# Nanobody mutations against a ferredoxin family protein

The target was a ferredoxin family protein from Burkholderiales. Its site combined a short helix, strand segments with exposed backbone, and the adjoining loops. All structures and binding effects described here were computed rather than measured.

Target sequence: MNAPAAPRAWQAAVEPRINRNRCEGKGDCVRVCPQGVFALGVLPVEQRQGLRITGLLKGYAHGWRQALTPNLDACSGCGLCVQACPERAISLQQRRGHNG

Starting nanobody sequence: QVQLVESGGGLVQAGGSLRLSCAASGRIDDNYAMGWFRQAPGKEREIVGAIRLANDITYYADSVRGRVTISRDYAQNTVYLQMNSLKPEDTAVYYCAALRLGYGIFTLIAEDYAYWGQGTQVTVSS

Co-folded model of the target and the binder:
Amino acid sequence: MNAPAAPRAWQAAVEPRINRNRCEGKGDCVRVCPQGVFALGVLPVEQRQGLRITGLLKGYAHGWRQALTPNLDACSGCGLCVQACPERAISLQQRRGHNG
Amino acid sequence: QVQLVESGGGLVQAGGSLRLSCAASGRIDDNYAMGWFRQAPGKEREIVGAIRLANDITYYADSVRGRVTISRDYAQNTVYLQMNSLKPEDTAVYYCAALRLGYGIFTLIAEDYAYWGQGTQVTVSS
Repeated sequence: MNAPAAPRAWQAAVEPRINRNRCEGKGDCVRVCPQGVFALGVLPVEQRQGLRITGLLKGYAHGWRQALTPNLDACSGCGLCVQACPERAISLQQRRGHNG
Repeated sequence: QVQLVESGGGLVQAGGSLRLSCAASGRIDDNYAMGWFRQAPGKEREIVGAIRLANDITYYADSVRGRVTISRDYAQNTVYLQMNSLKPEDTAVYYCAALRLGYGIFTLIAEDYAYWGQGTQVTVSS
């Protein structure tokens, strides 16, 4: 009996999630990630609507700069980003939308 | 000191293809990221895509996803932007930019890039 072939590239069971109220766009996660998951960017308007007052004030003051996850699928689950973030803004959680 | 020169722009019919080149002079090495940006008249400069030179990890903006590819020639210190299925909306001045990652953080924000070419015009006719 043959084992079925994997239908897609290997992915870790977890992915990073960023607390947008805590993230200040310092970029330590971008610097340390060996898989290139993160980049600095401008927080999309639709992600600003759930922020608390402190998050809104930081956003206006800093041009909405935050760490984004443009290559989220490349995460290996290593956790370096969690350890590196001085604001403790990052956690590893079960991948969303993963039905494989 | 890094100098960047774009080439390959021009007039092309909708549906056509172009390959832009960004030749770098000076010391560009694996500690850099290179980005392609564009600016249409009356609009803000926006990212098209970027590449990390250490490991060739790429990013592409959603507006061009599936239609562009960034590649590089290690020997000639050159980065390319292959654009296919061009649309009139792709009409813009295209810029090559570079950032040394030891001084900056990998970023999709144009203002964070330290070195810029003068740009090359791409015009897509309908």

Residues are numbered sequentially along each chain, not by an antibody scheme.

The starting nanobody engaged the target mainly through CDR3. Binder I105 lay against target G27, V30, R31 and L40. Binder F106 and L108 each contacted target A39 and formed backbone-to-backbone hydrogen bonds with L40. Binder I109 covered target L40, G41, V42 and R65, and binder D112 formed a salt bridge with that arginine. In CDR2, Y59 rested on target P70.

## 1. D30->S + G104->K

The predicted effect of D30->S + G104->K was an increase in binding. Neither binder position, in CDR1 and CDR3 respectively, held a steady target contact before or after, but binder G102 gained a backbone hydrogen bond to target R31. Replacing a flexible glycine may have altered the shape of CDR3, although the two mutations' contributions could not be separated. Both were carried forward as the running best.

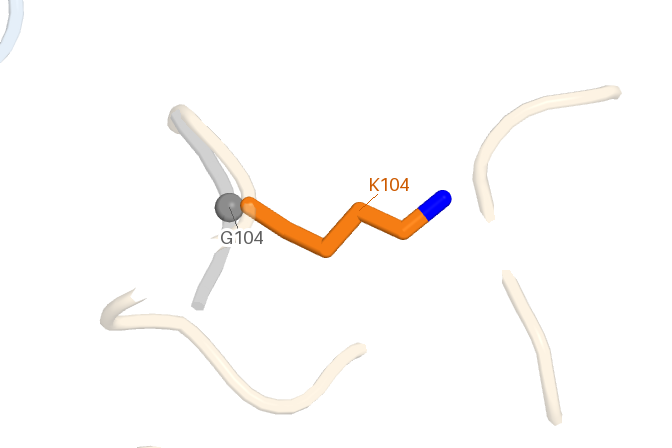
Binder G104->K is shown with the old side chain gray and the new one orange; target residues, blue in these close-ups, are too distant to appear. The close-ups each come from a single predicted structure, whose polar contacts are dashed; some don't hold up in repeat predictions, and the text doesn't count them.

## 2. A54->R

For the A54->R variant, the interface was predicted to bind about as well as in the running best. Neither alanine nor the long, charged arginine engaged the target steadily from this CDR2 position, which probably explains the tolerance. A54 was retained.

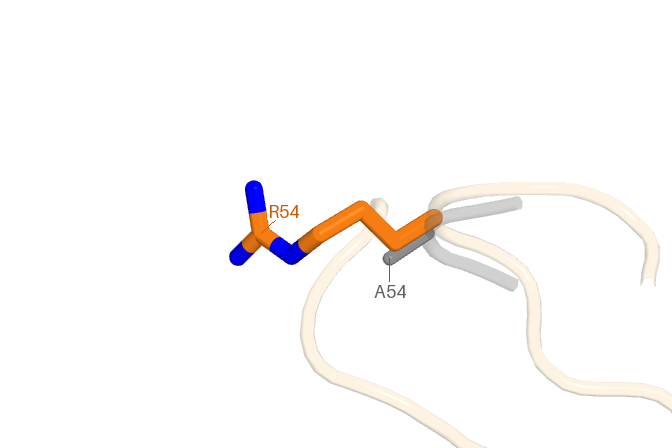
Binder A54->R is shown, with no target residue near enough to draw.

## 3. L99->N

Relative to the running best, L99->N was predicted to bind worse. This CDR3 position had no steady target contact with either residue, yet the hydrogen bond from binder G102 to target R31 disappeared. The nonpolar leucine may have supported the loop from within, an indirect role that the interface contacts could not establish. L99 was kept.

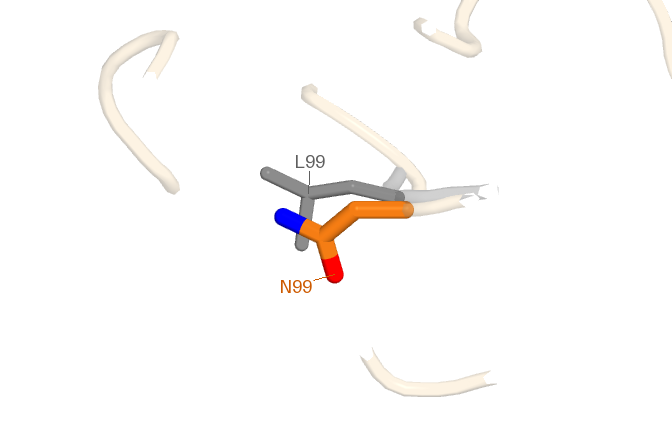
Binder L99->N is shown, with no target residue within drawing range.

## 4. Y103->D

The Y103->D variant was expected to show binding on par with the running best. The CDR3 tyrosine had only grazed target R31, and aspartate made no steady contact despite its complementary charge. Binder G102 again lost its hydrogen bond to R31, suggesting that this loss alone did not explain the result for L99->N. The mutation was not adopted.

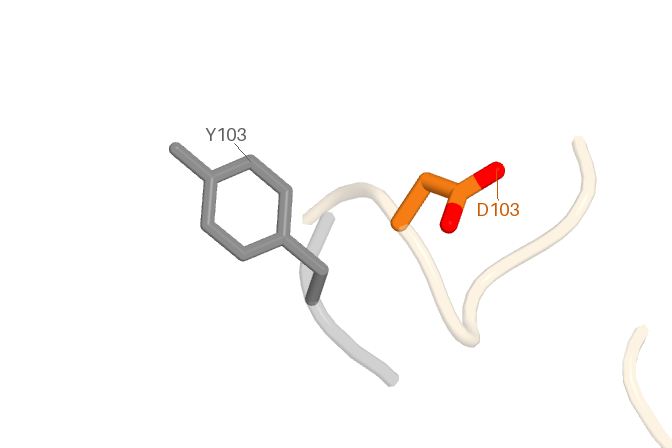
Binder Y103->D is shown, with no target residue close enough to include.

## 5. F106->E

The computed change in binding for F106->E was a large decrease. The CDR3 phenylalanine had contacted target A39 while its backbone paired with L40, whereas the glutamate variant could not be placed reliably on the target. A charge beside this nonpolar patch would be costly to strip of water, which may have disrupted the pairing. The running best was unchanged.

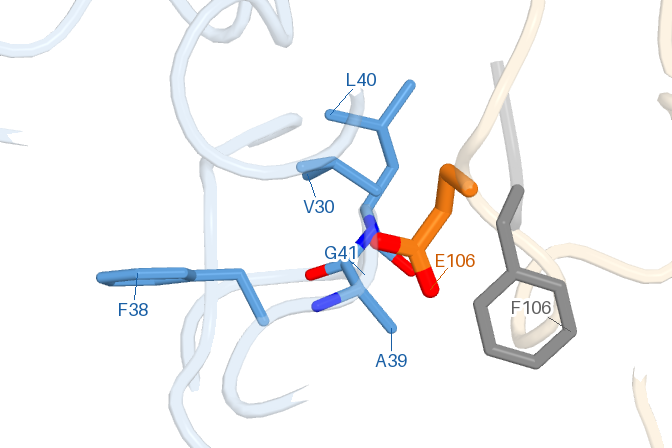
Binder F106->E is overlaid on the earlier design's pose, with target V30, F38, A39, L40 and G41.

## 6. I105->V + D112->L

For the I105->V + D112->L variant, the modelled interface bound far worse. In CDR3, valine preserved the isoleucine's contacts with target G27, V30, R31 and L40, and binder T107 gained a hydrogen bond to the L40 backbone. Leucine at 112 still touched target R65 but could not form the salt bridge. Losing that charge pair was a plausible cause, although the smaller valine may also have contributed. Neither mutation was kept.

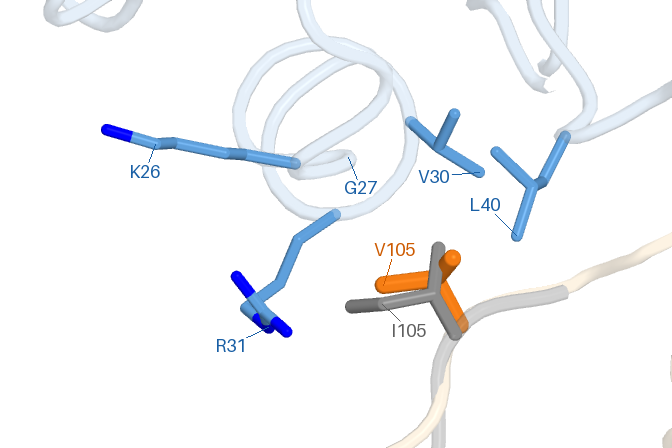
Binder I105->V is shown with target K26, G27, V30, R31 and L40.

## 7. Y59->R + T107->N

Compared with the running best, Y59->R + T107->N was predicted to bind far worse. In the running best, CDR2 residue Y59 hydrogen-bonded to the backbone of target G36 and F38 and lay against G36, P70 and N71, while CDR3 residue T107 brushed L40. The variant had no dependable pose. Arginine may have been a poor substitute for a ring resting on proline, but either mutation could have been responsible. Both were discarded.

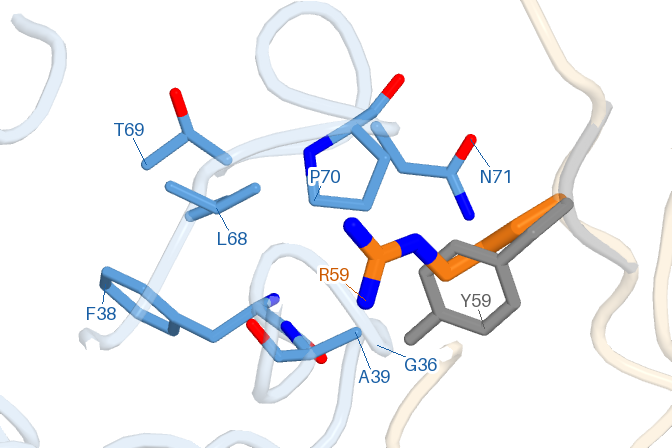
Binder Y59->R is superimposed on the earlier design's pose, with target G36, F38, A39, P70 and N71 among the residues drawn.

## 8. G102->K

The G102->K variant was expected to bind about as strongly as the running best. The CDR3 glycine's backbone hydrogen bond to target R31 was lost, and lysine made no steady contact in its place. The bond therefore appeared to contribute little. G102 was retained.

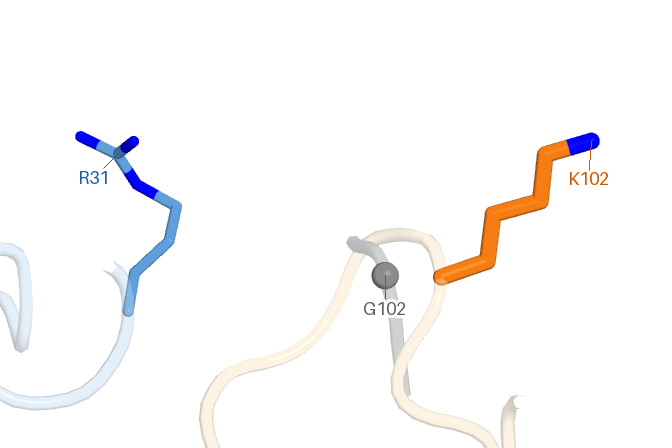
Binder G102->K is shown with target R31.

## 9. I57->N + G102->M

Predicted binding fell sharply with I57->N + G102->M. In CDR2, isoleucine had packed against target G36, whereas asparagine only skimmed Q35 and G36, and neighbouring binder T58 lost its backbone hydrogen bond to target N71. Methionine at 102 lost the bond to target R31. Because lysine had been tolerated there, a loosened CDR2 contact was the likelier cause, though I57->N was not tested alone. The pair was dropped.

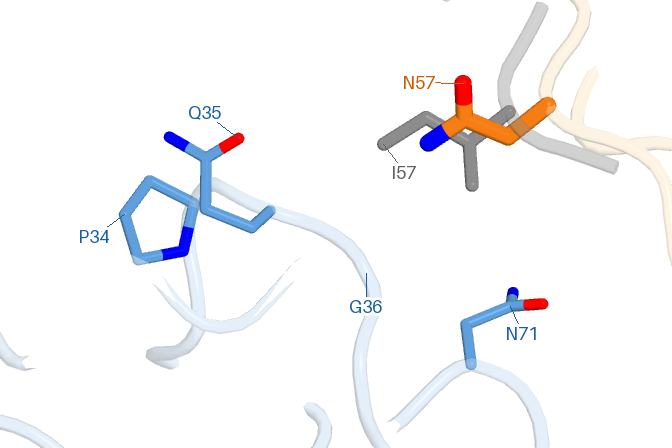
Binder I57->N is shown with target P34, Q35, G36 and N71.

## 10. G102->Y

For the G102->Y variant, the interface was computed to bind essentially no differently. Tyrosine, like lysine, gave up the backbone hydrogen bond to target R31 and formed no lasting contact. The position evidently had room for bulk but gained nothing from it, and glycine stayed.

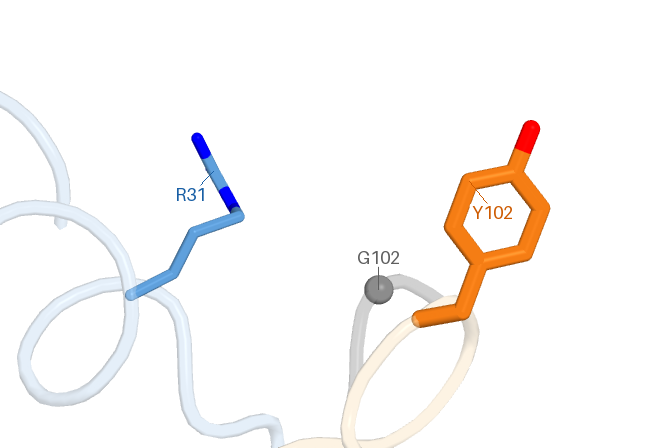
Binder G102->Y is shown with target R31.

## 11. Y59->N

Relative to the running best, Y59->N was predicted to bind more weakly. Asparagine still touched target P70 but lost the tyrosine's hydrogen bonds to the G36 and F38 backbone and its packing against G36 and N71. The bond between binder G102 and target R31 also disappeared. Asparagine was probably too short to span these loops as the ring and hydroxyl had. Y59 was kept.

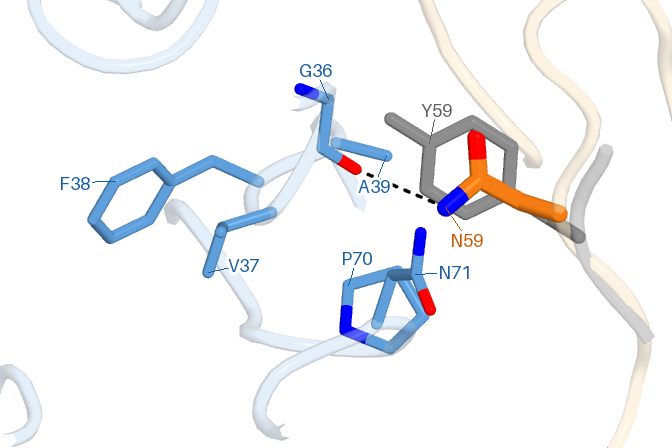
Binder Y59->N is shown with target G36, V37, F38, A39, P70 and N71.

## 12. I105->L + L108->V

The I105->L + L108->V variant was expected to show far weaker binding than the running best. Binder I105 had covered target G27, V30, R31 and L40, while L108 had contacted A39 and P70 and paired with the L40 backbone. No convincing pose emerged for the variant. Both mutations preserved nonpolar character but moved the side-chain branch point, suggesting that shape mattered at one or both positions. Neither was adopted.

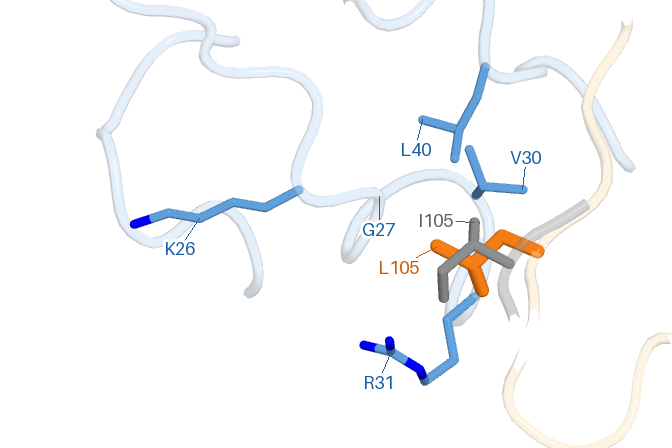
Binder I105->L is shown with target K26, G27, V30, R31 and L40.

## 13. T107->F

The predicted effect of T107->F was a large decrease in binding. Threonine had touched target L40 only lightly, yet with phenylalanine the nanobody's placement became uncertain. Position 107 lay between the two binder residues paired with the L40 backbone, where a bulky ring may have obstructed close approach. T107 was retained.

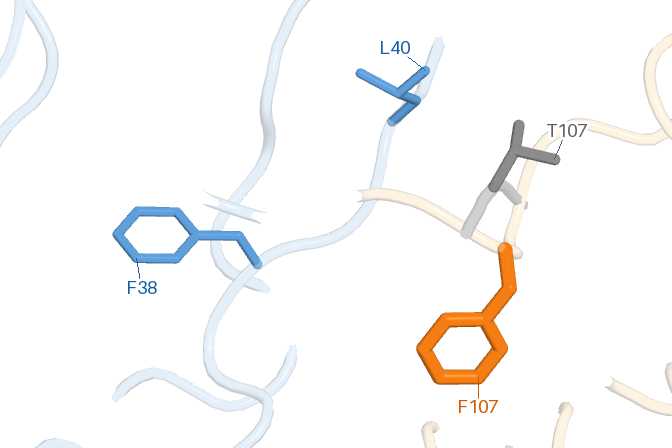
Binder T107->F is overlaid on the earlier design's pose, with target F38 and L40.

## 14. R52->Q + T107->S

For the R52->Q + T107->S variant, the modelled interface bound about equally well. The CDR2 arginine had made marginal contact with target V30 and G36, and glutamine made no steady contact. Serine kept the threonine's light touch on target L40, consistent with position 107 accommodating a small side chain. Neither mutation was carried forward.

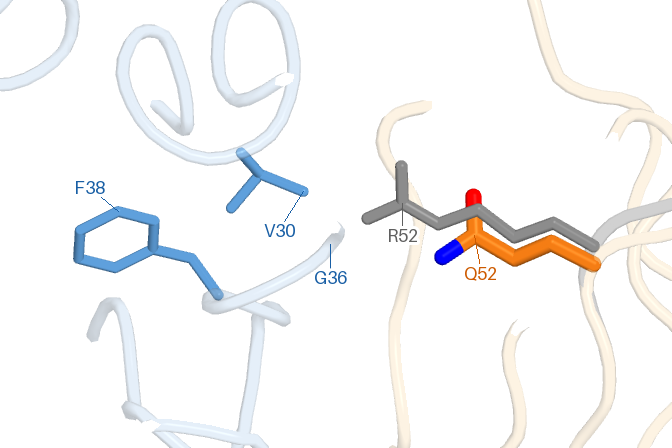
Binder R52->Q is shown with target V30, G36 and F38.

## 15. I105->N

Against the running best, I105->N was predicted to bind worse. Asparagine remained in contact with target G27, V30 and L40 but no longer with R31, which also lost its hydrogen bond to binder G102. A polar amide presumably suited the nonpolar V30 and L40 side chains less well than isoleucine did. I105 was kept.

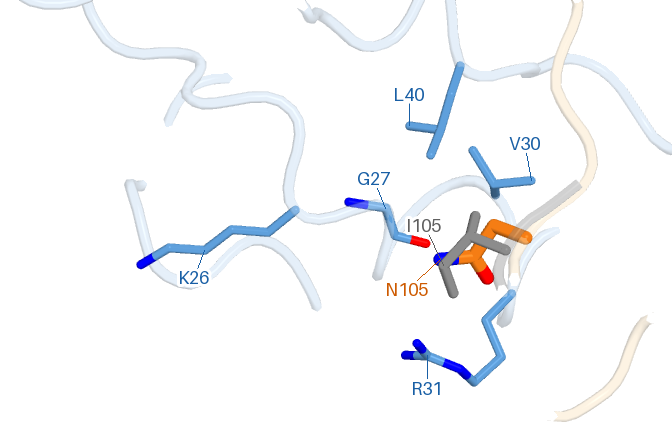
Binder I105->N is shown with target K26, G27, V30, R31 and L40.

## 16. F106->K

The F106->K variant was expected to show much weaker binding than the running best. The phenylalanine's contact with target A39 and backbone pairing with L40 gave way to a complex with no reliable pose. Together with the glutamate result, this suggested that the position tolerated neither sign of charge. The mutation was discarded.

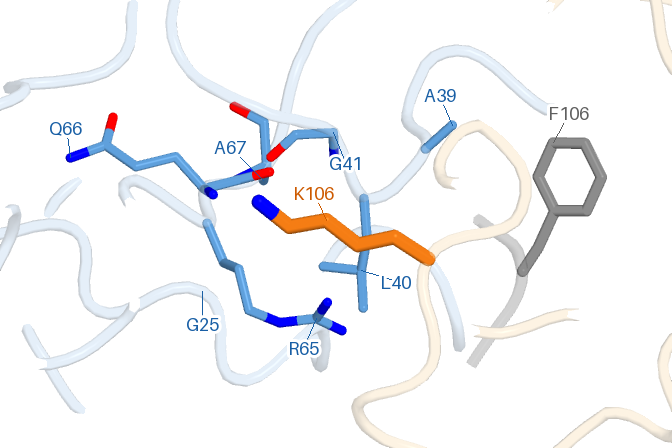
Binder F106->K is superimposed on the earlier design's pose, with target A39, L40, G41 and R65 among the residues drawn.

## 17. F106->V

The computed change in binding for F106->V was an increase. Valine preserved the backbone pairing with target L40 but lost the contact with A39, and binder G102 and I105 both lost their contacts with target R31. These losses did not explain the gain. Valine is uncharged and favors an extended backbone, so it may have stabilized the strand-like pairing. The variant became the running best.

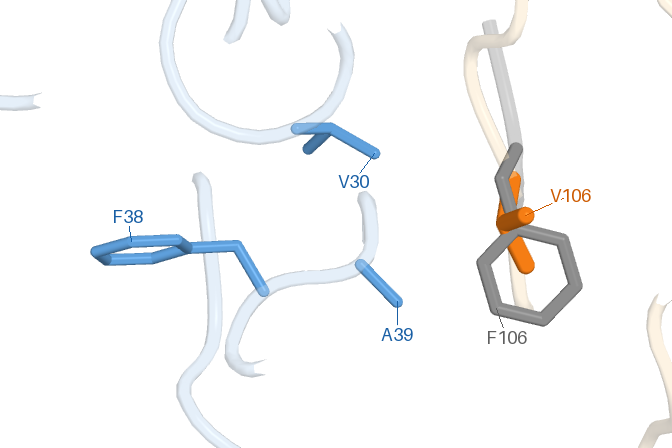
Binder F106->V is shown with target V30, F38 and A39.

## Final design and interface requirements

The best design overall carried D30->S + G104->K + F106->V. It was predicted to bind far better than the starting nanobody, with a confidently modelled interface.

Final nanobody sequence: QVQLVESGGGLVQAGGSLRLSCAASGRIDSNYAMGWFRQAPGKEREIVGAIRLANDITYYADSVRGRVTISRDYAQNTVYLQMNSLKPEDTAVYYCAALRLGYKIVTLIAEDYAYWGQGTQVTVSS

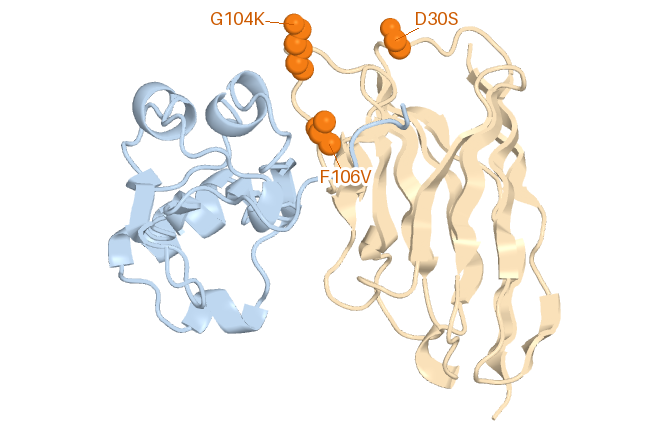
The final complex is shown with the target pale blue, the binder pale orange and the side chains that differ from the start as orange spheres.

The predictions favored a CDR3 that paired with the backbone of target L40 through binder positions 106 and 108. Position 106 did best with a compact nonpolar valine, and 107 accepted a small threonine or serine. Nonpolar residues surrounded this pairing: binder I105 against target G27, V30 and L40, binder L108 against A39, and binder I109 across L40, G41, V42 and R65. An acidic residue at binder 112 also appeared worth preserving opposite target R65, although that evidence came from a double mutation.

CDR2 supplied a second contact area, with I57 on target G36, the T58 backbone bonded to target N71, and the aromatic Y59 against target A39 and P70. The binder's own framework R65 hydrogen-bonded to the backbone of target P70. Binder positions 54, 102 and 103 tolerated the substitutions tried, and contact with target R31 appeared dispensable.

The predictions disfavored charge at binder 106, a bulky ring at 107, and asparagine at 59, 99 or 105. They also argued against reshaping 105 and 108 together, even with other nonpolar side chains.